Target, arsenate reductase from Bacillota: MLKVYCYKKCSTCKKAIKWLDNHSIDYKYYEITEERPQEDLFKLWLQDTEKKATYFFNTSGNLYRTMNLKDKLKELSIEEKAKLLADNGMLIKRPLVIKDDGSVLCGFKEEKYKEFL

Starting binder, a nanobody: QVQLQESGGGSVQAGGSLRLSCVASGSIGILEYMDWYRQAPGKQRELVAGIDKDGSTLYGDFVKGRFTISRDNAKNTVYLQMDSLKPEDTAVYYCAALEKISEDEPEDYWGHGTQVTVSS

Predicted starting complex, target first:
Amino acid sequence: MLKVYCYKKCSTCKKAIKWLDNHSIDYKYYEITEERPQEDLFKLWLQDTEKKATYFFNTSGNLYRTMNLKDKLKELSIEEKAKLLADNGMLIKRPLVIKDDGSVLCGFKEEKYKEFL
Amino acid sequence: QVQLQESGGGSVQAGGSLRLSCVASGSIGILEYMDWYRQAPGKQRELVAGIDKDGSTLYGDFVKGRFTISRDNAKNTVYLQMDSLKPEDTAVYYCAALEKISEDEPEDYWGHGTQVTVSS
């Protein structure tokens, strides 16, 4: 069963949820401001050399900009990045989907979501 | 590729005003936002103001209504009107932008900076 982390006011999240429902995909919904993946999961995903750290961050968000992460992110350790994401739901790129195998998908791309069919 | 060029910096006495400009050029897609940052000697770079593609604005806490960010989409230009300047505003001011080519590949751009000096 997919675990889907979203923000209730996010238009991209609404599109993703509508797509999953229209295709009868089973998932568990989590409100990202209330519940988040644990820090250890973010550490594992951040160690993946195929993805940049910015893949996991809401780089368009106000919190990302006011914290100046555009400048500081490269100076942070994997542990520090994982802690920021686990502690600050508005920093997480959403939707965030955890697949049955424990792998992660950030953002909504219909081509990627077709893998759930 | 996007290039950002700042202008309008200079020296002014405390209480004075300056207007900074940042022109975006090159192969411009959709810029999610354009921001002004500043860096004083020995300090970390900090957000001054930002404006997103929909016109929503964001200001650093220290601005306290003294600065106004605005945008001219026809010229791909963002302005920072700085009023009631204080010596503490002395810094290099940088334009920055974010372009989302895809959800997985955001692109960050920085200008070269323009010096603002406020004398007492």
């Amino acid at each position: 069963m997919l675990k889907v982390y979203c923000y209730k006011k996010c238009s991209t999240c609404k599109k993703a949820i509508k797509w999953l429902d229209n295709h009868s995909i089973d998932y568990k919904y989590y409100e990202i401001t209330e519940e988040r993946p644990q820090e250890d999961l973010f550490k594992l995903w951040l160690q993946d050399t195929e993805k940049k750290a910015t893949y996991f961050f809401n780089t368009s968000g106000n919190l990302y900009r006011t914290m100046n992460l555009k400048d500081k992110l490269k100076e942070l350790s994997i542990e520090e990045k994982a802690k920021l994401l686990a502690d600050n739901g508005m920093l997480i790129k959403r939707p965030l989907v955890i697949k049955d195998d424990g792998s992660v998908l950030c953002g909504f791309k219909e081509e990627k979501y077709k893998e759930f069919l | 590729q996007v290039q950002l060029q700042e202008s309008g910096g200079g020296s002014v006495q405390a209480g004075g005003s300056l207007r900074l400009s940042c022109v975006a050029s090159g192969s411009i897609g959709i810029l999610e936002y354009m921001d002004w940052y500043r860096q004083a000697p020995g300090k970390q770079r900090e957000l001054v103001a930002g404006i997103d593609k929909d016109g929503s604005t964001l200001y650093g806490d220290f601005v306290k209504g003294r600065f106004t960010i605005s945008r001219d989409n026809a010229k791909n230009t963002v302005y920072l009107q700085m009023d009631s300047l204080k010596p503490e505003d002395t810094a290099v001011y940088y334009c920055a932008a974010l372009e989302k080519i895809s959800e997985d590949e955001p692109e960050d751009y920085w200008g070269h900076g323009t010096q603002v000096t406020v004398s007492s």

The site combines helical target residues, including Tyr55, Asn62, Arg65 and Lys70, with loop residues such as Thr59, Ser60 and Lys109. Numbering runs sequentially along each chain, without an antibody scheme. All structures and outcomes here are computed, and none has been tested experimentally.

Each mutant edits the reference, meaning the best binder so far.

## Mutant 1: positions 52 and 108

Problem: What happens to predicted binding with p.Asp52Asn and p.Asp108Glu?

Solution: It improves. In CDR2, Asp52 only grazes target Arg65, whereas Asn52, whose amide both donates and accepts hydrogen bonds, bonds to Arg65 and Asn62. In CDR3, Glu108 still rests against target Lys70 but loses the salt bridge. Framework contacts shift too, and this comparison cannot divide the credit. Both edits carry forward.

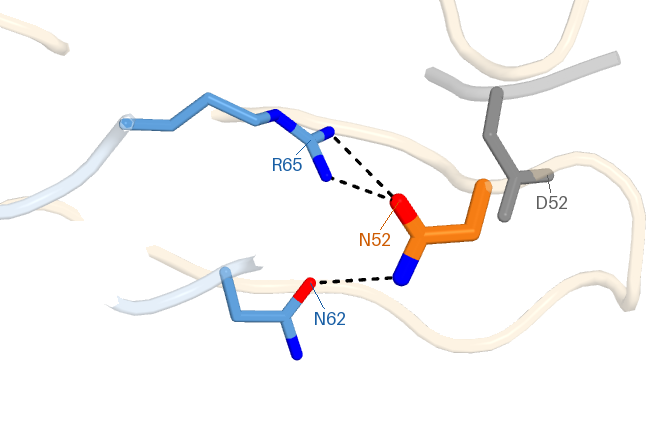
The p.Asp52Asn edit, old side chain gray and new orange, with target Asn62 and Arg65 in blue. Each close-up shows one of several predicted models, with close polar atoms joined by dashes; the text goes by what most predictions agree on, which may be fewer bonds.

## Mutant 2: position 103

Problem: What's the predicted binding outcome of p.Glu103Lys?

Solution: A reduction. CDR3's Glu103 lies against target Lys109, which Lys103 hardly reaches. Repulsion between the positive charges may contribute.

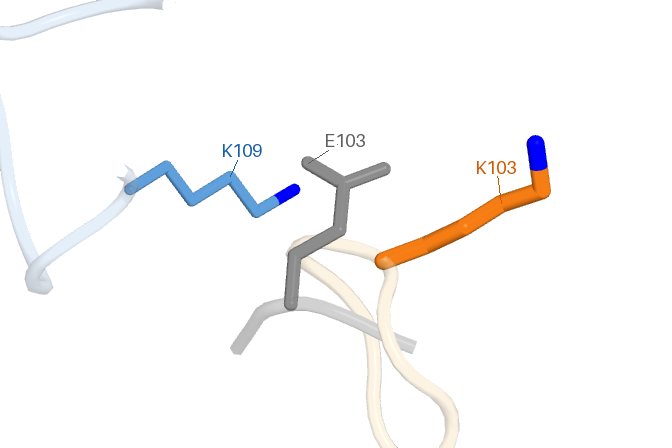
Overlay of p.Glu103Lys near target Lys109.

## Mutant 3: position 35

Problem: How would you characterise the impact of p.Asp35Asn on the modelled bound state?

Solution: It is greatly destabilised. CDR1's Asp35 forms a salt bridge with target Arg65, and with Asn35 no reliable pose emerges. Asparagine is similar in size but neutral, suggesting that charge matters here.

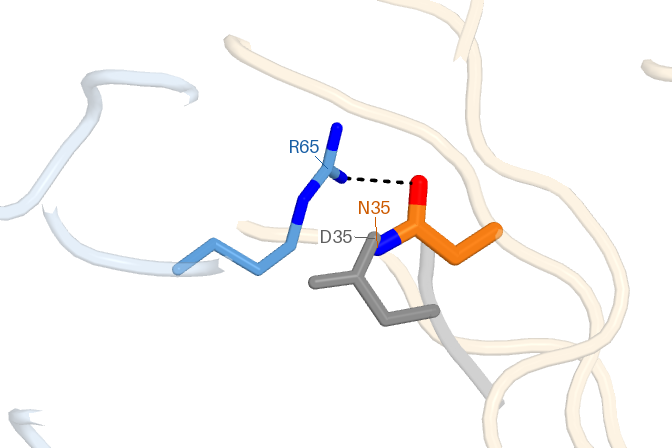
The p.Asp35Asn edit beside target Arg65.

## Mutant 4: positions 52 and 103

Problem: Is the mutant with p.Asn52Ser and p.Glu103Leu expected to outperform the reference?

Solution: No, it underperforms. The shorter Ser52 gives up the hydrogen bonds to target Asn62 and Arg65, and hydrophobic Leu103 only brushes target Lys109, where glutamate packed. Either loss could be responsible.

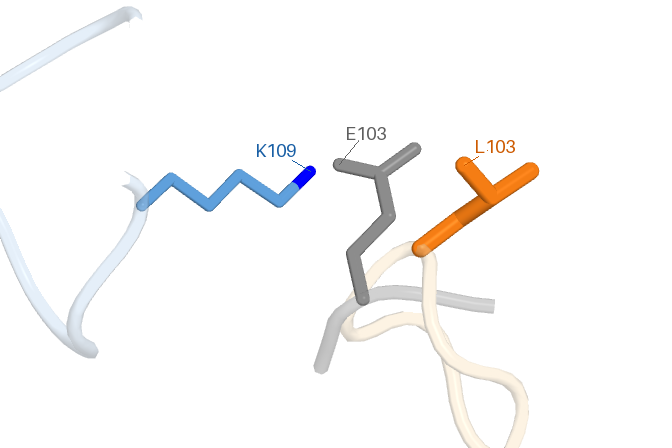
Overlay of p.Glu103Leu near target Lys109.

## Mutant 5: position 35

Problem: Is the p.Asp35Gln mutant predicted to be the better binder?

Solution: No, it is predicted to be far worse, and its placement is uncertain. Glutamine is longer than asparagine but equally unable to form a salt bridge with target Arg65, again implicating the lost charge.

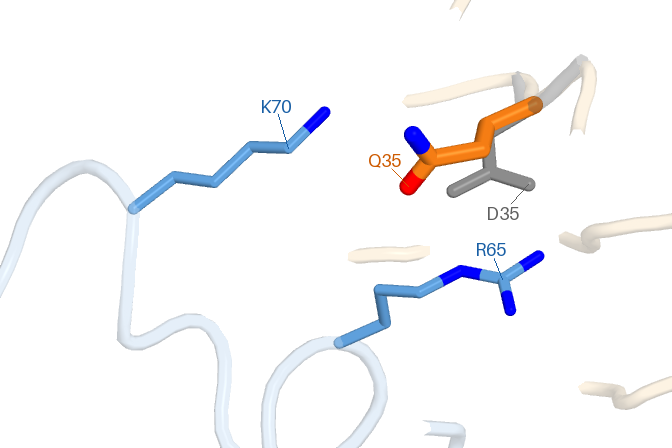
The p.Asp35Gln edit, laid onto the reference pose, with target Arg65 and Lys70.

## Mutant 6: position 52

Problem: What happens to predicted binding if we go with p.Asn52Gly?

Solution: It gets much weaker, with no dependable pose. Glycine has no side chain to bond with target Asn62 and Arg65, and it may also loosen CDR2.

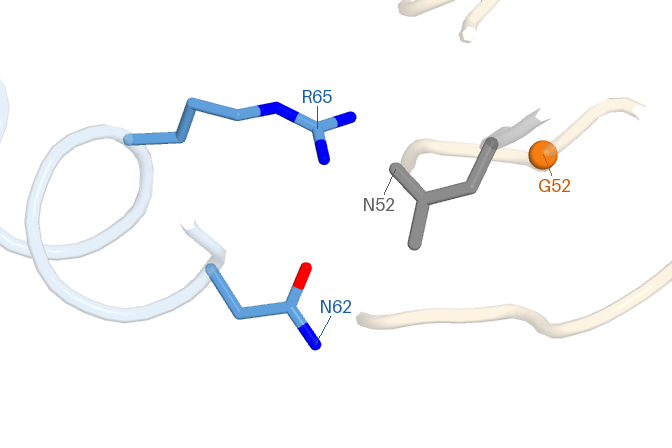
The p.Asn52Gly edit beside target Asn62 and Arg65.

## Mutant 7: positions 52 and 106

Problem: What's the computed binding outcome of p.Asn52Asp with p.Pro106Thr?

Solution: A reduction. In CDR3, Thr106 hydrogen-bonds to target Thr59, which proline only skimmed. Asp52, however, loses the bonds to target Asn62 and Arg65. The new bond does not make the pair a gain, though each edit's share is unknown.

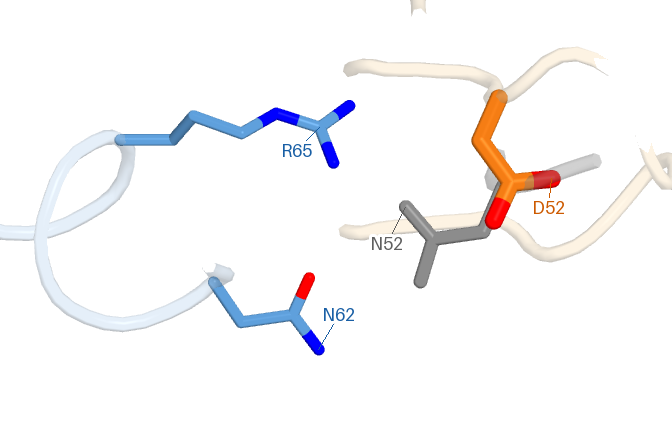
The p.Asn52Asp edit beside target Asn62 and Arg65.

## Mutant 8: positions 35 and 52

Problem: How do p.Asp35Tyr and p.Asn52Gln affect the modelled bound state?

Solution: It is strongly destabilised, leaving no trustworthy pose. Tyr35 replaces the charge paired with target Arg65 with a bulky ring, while Gln52 lengthens the side chain that bonded to target Asn62 and Arg65. Given the earlier mutants, losing Asp35 could be enough.

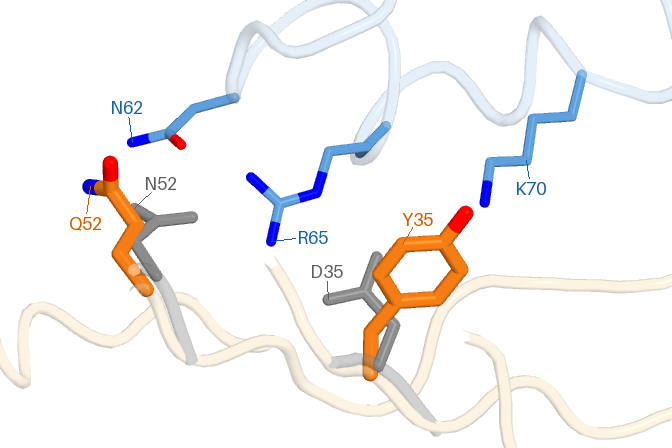
The p.Asp35Tyr and p.Asn52Gln edits, laid onto the reference pose, with target Asn62, Arg65 and Lys70.

## Mutant 9: position 58

Problem: Is it correct that p.Leu58Tyr outperforms the reference in predicted binding?

Solution: Incorrect; it underperforms by a wide margin. CDR2's Leu58 nestles against target Asn62, Arg65 and Thr66. With tyrosine the binder has no convincing placement, perhaps because the rigid ring is too large for this patch of helix.

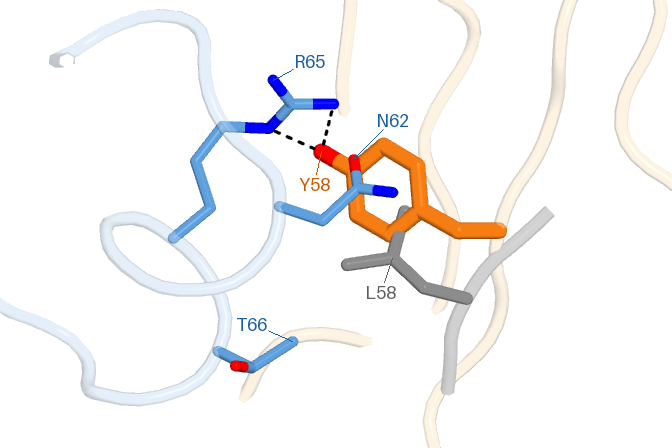
The p.Leu58Tyr edit beside target Asn62, Arg65 and Thr66.

## Mutant 10: positions 33 and 104

Problem: Is the mutant with p.Tyr33Arg and p.Asp104Tyr predicted to bind better?

Solution: No, far worse, and its pose is unresolved. In the reference, CDR1's Tyr33 contacts target Ser60 and Arg65 and hydrogen-bonds to Lys70, while CDR3's Asp104 forms a salt bridge with target Lys93. Both edits make the binder more positive against a basic surface, and either could be to blame.

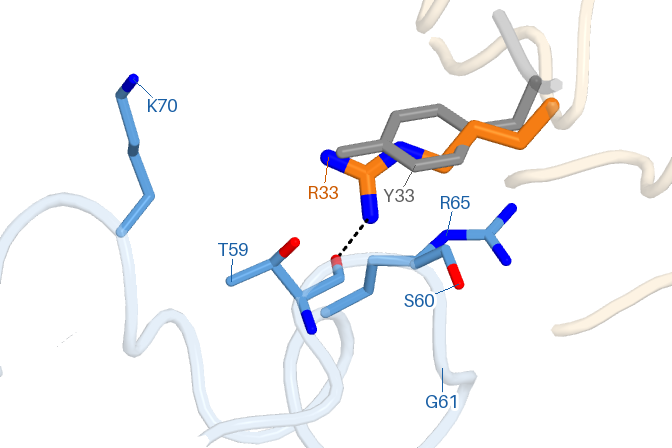
The p.Tyr33Arg edit with target Ser60, Arg65 and Lys70.

## Mutant 11: position 98

Problem: What is expected to happen to binding with p.Leu98Gln?

Solution: It improves. CDR3's Leu98 sits against target Ser60. Gln98 keeps that contact and adds a hydrogen bond to target Thr59, so an amide seems to suit this hydroxyl-bearing loop. Binder Asp104 also gains a salt bridge with target Lys109. This becomes the reference.

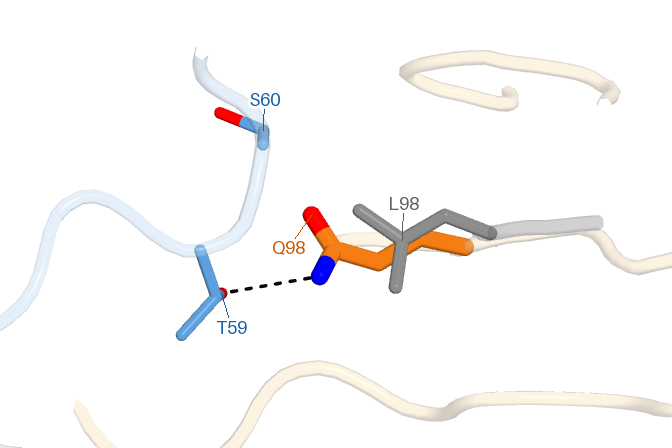
The p.Leu98Gln edit beside target Thr59 and Ser60.

## Mutant 12: position 105

Problem: What's the predicted binding outcome of p.Glu105Tyr?

Solution: An improvement. CDR3's Glu105 has no lasting contact with the target. Tyr105 lies against target Lys52 and Tyr55 and hydrogen-bonds to the Lys52 backbone, plausibly using both its ring and its hydroxyl. Binder Asp104 now meets Tyr55 too. The edit is kept.

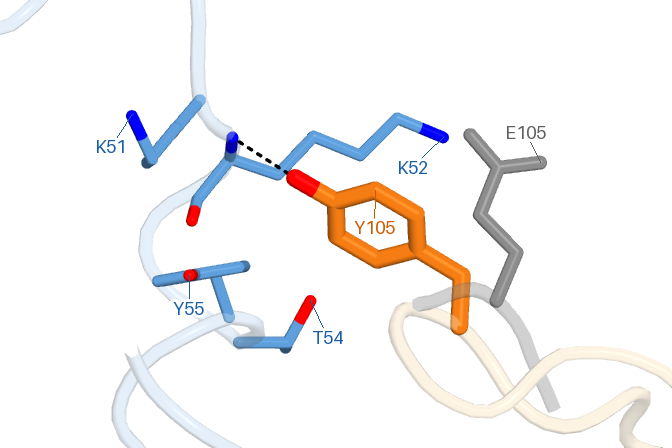
The p.Glu105Tyr edit beside target Lys52 and Tyr55.

## Mutant 13: positions 106 and 108

Problem: How would you characterise the impact of p.Pro106Ile and p.Glu108Ser on the computed bound state?

Solution: It is severely destabilised, with no credible pose. In the current reference, Glu108 does form a salt bridge with target Lys70, which serine cannot. Pro106 scarcely meets target Thr59, but replacing it could reshape CDR3. The effects cannot be separated here.

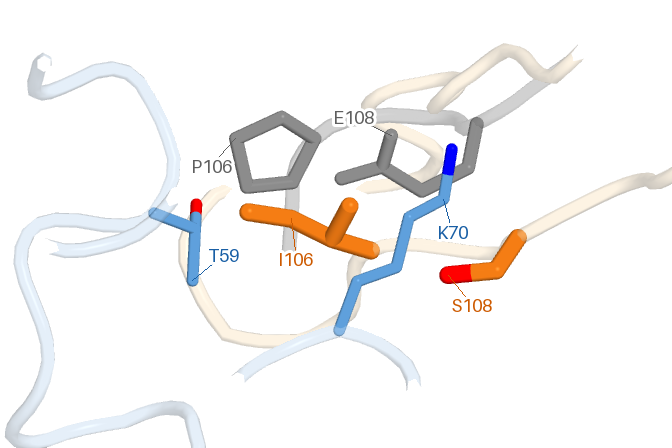
The p.Pro106Ile and p.Glu108Ser edits with target Thr59 and Lys70.

## Mutant 14: position 105

Problem: Does p.Tyr105Ile outperform the reference in modelled binding?

Solution: No, it underperforms. Ile105 keeps none of tyrosine's steady contacts with target Lys52 and Tyr55. Since glutamate also fails to engage, neither hydrophobicity nor polarity alone seems sufficient.

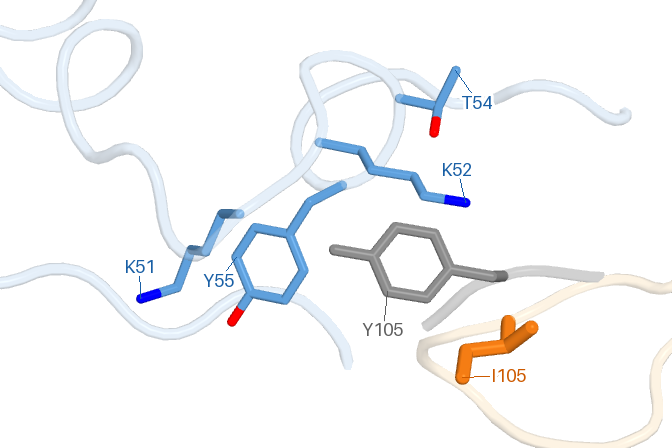
The p.Tyr105Ile edit beside target Lys52 and Tyr55.

## Mutant 15: position 106

Problem: Is the p.Pro106Asn mutant predicted to be the better binder?

Solution: No, it is predicted to be much worse, without a reliable pose. Proline's faint contact with target Thr59 doesn't explain this. Its ring restricts the backbone and may help shape CDR3, although the earlier threonine mutant did retain a pose.

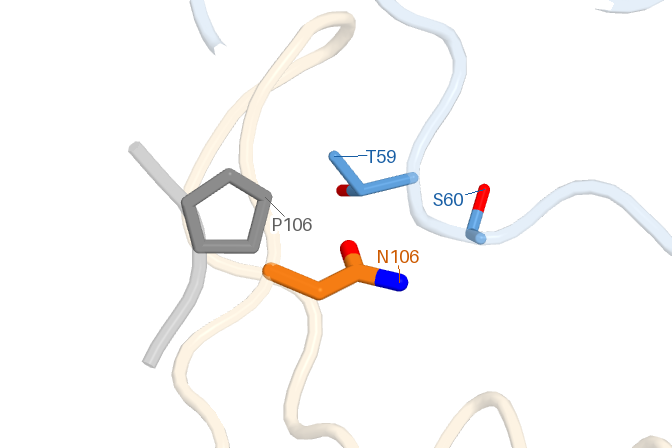
The p.Pro106Asn edit, laid onto the reference pose, with target Thr59 and Ser60.

## Mutant 16: position 52

Problem: What happens to predicted binding with p.Asn52Asp alone?

Solution: It gets weaker. Asp52 loses the hydrogen bonds to target Asn62 and Arg65, and nearby framework contacts rearrange. This isolates asparagine's advantage: even beside an arginine, the amide appears to fit better than a negative charge.

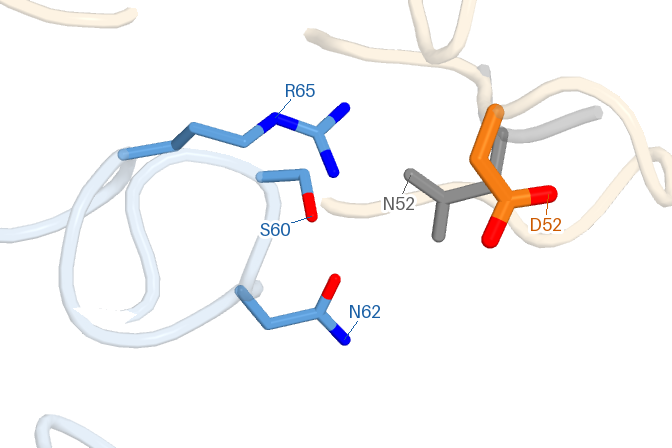
The p.Asn52Asp edit with target Ser60, Asn62 and Arg65.

## What this target wants

The best design is mutant 12, carrying p.Asp52Asn, p.Leu98Gln, p.Glu105Tyr and p.Asp108Glu. It is predicted to bind far better than the start, with a confidently modelled interface.

Final sequence: QVQLQESGGGSVQAGGSLRLSCVASGSIGILEYMDWYRQAPGKQRELVAGINKDGSTLYGDFVKGRFTISRDNAKNTVYLQMDSLKPEDTAVYYCAAQEKISEDYPEEYWGHGTQVTVSS

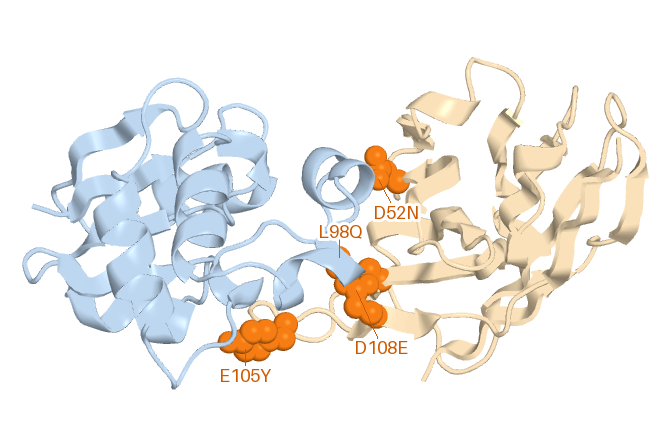
The final complex, target pale blue and binder pale orange, with changed side chains as orange spheres.

Around target Arg65, the predictions favor a negative charge at binder position 35, asparagine's amide at 52 and leucine's aliphatic side chain at 58. In CDR3, they favor glutamine at 98 for target Thr59 and Ser60, tyrosine at 105 for target Lys52 and Tyr55, glutamate at 103 near target Lys109, and proline at 106, probably for loop shape.

Binder Tyr33, Asp104 and Glu108 also look worth keeping, the acids pairing with target Lys109 and Lys70 respectively, though these positions were only changed alongside others.

The predictions argue against neutralising Asp35, shrinking Asn52, putting an aromatic ring at 58, replacing Pro106 or adding positive charge near the target's lysines. Acids suit this basic surface where they find a partner, but at binder positions 52 and 105, neutral side chains that hydrogen-bond are predicted to do better.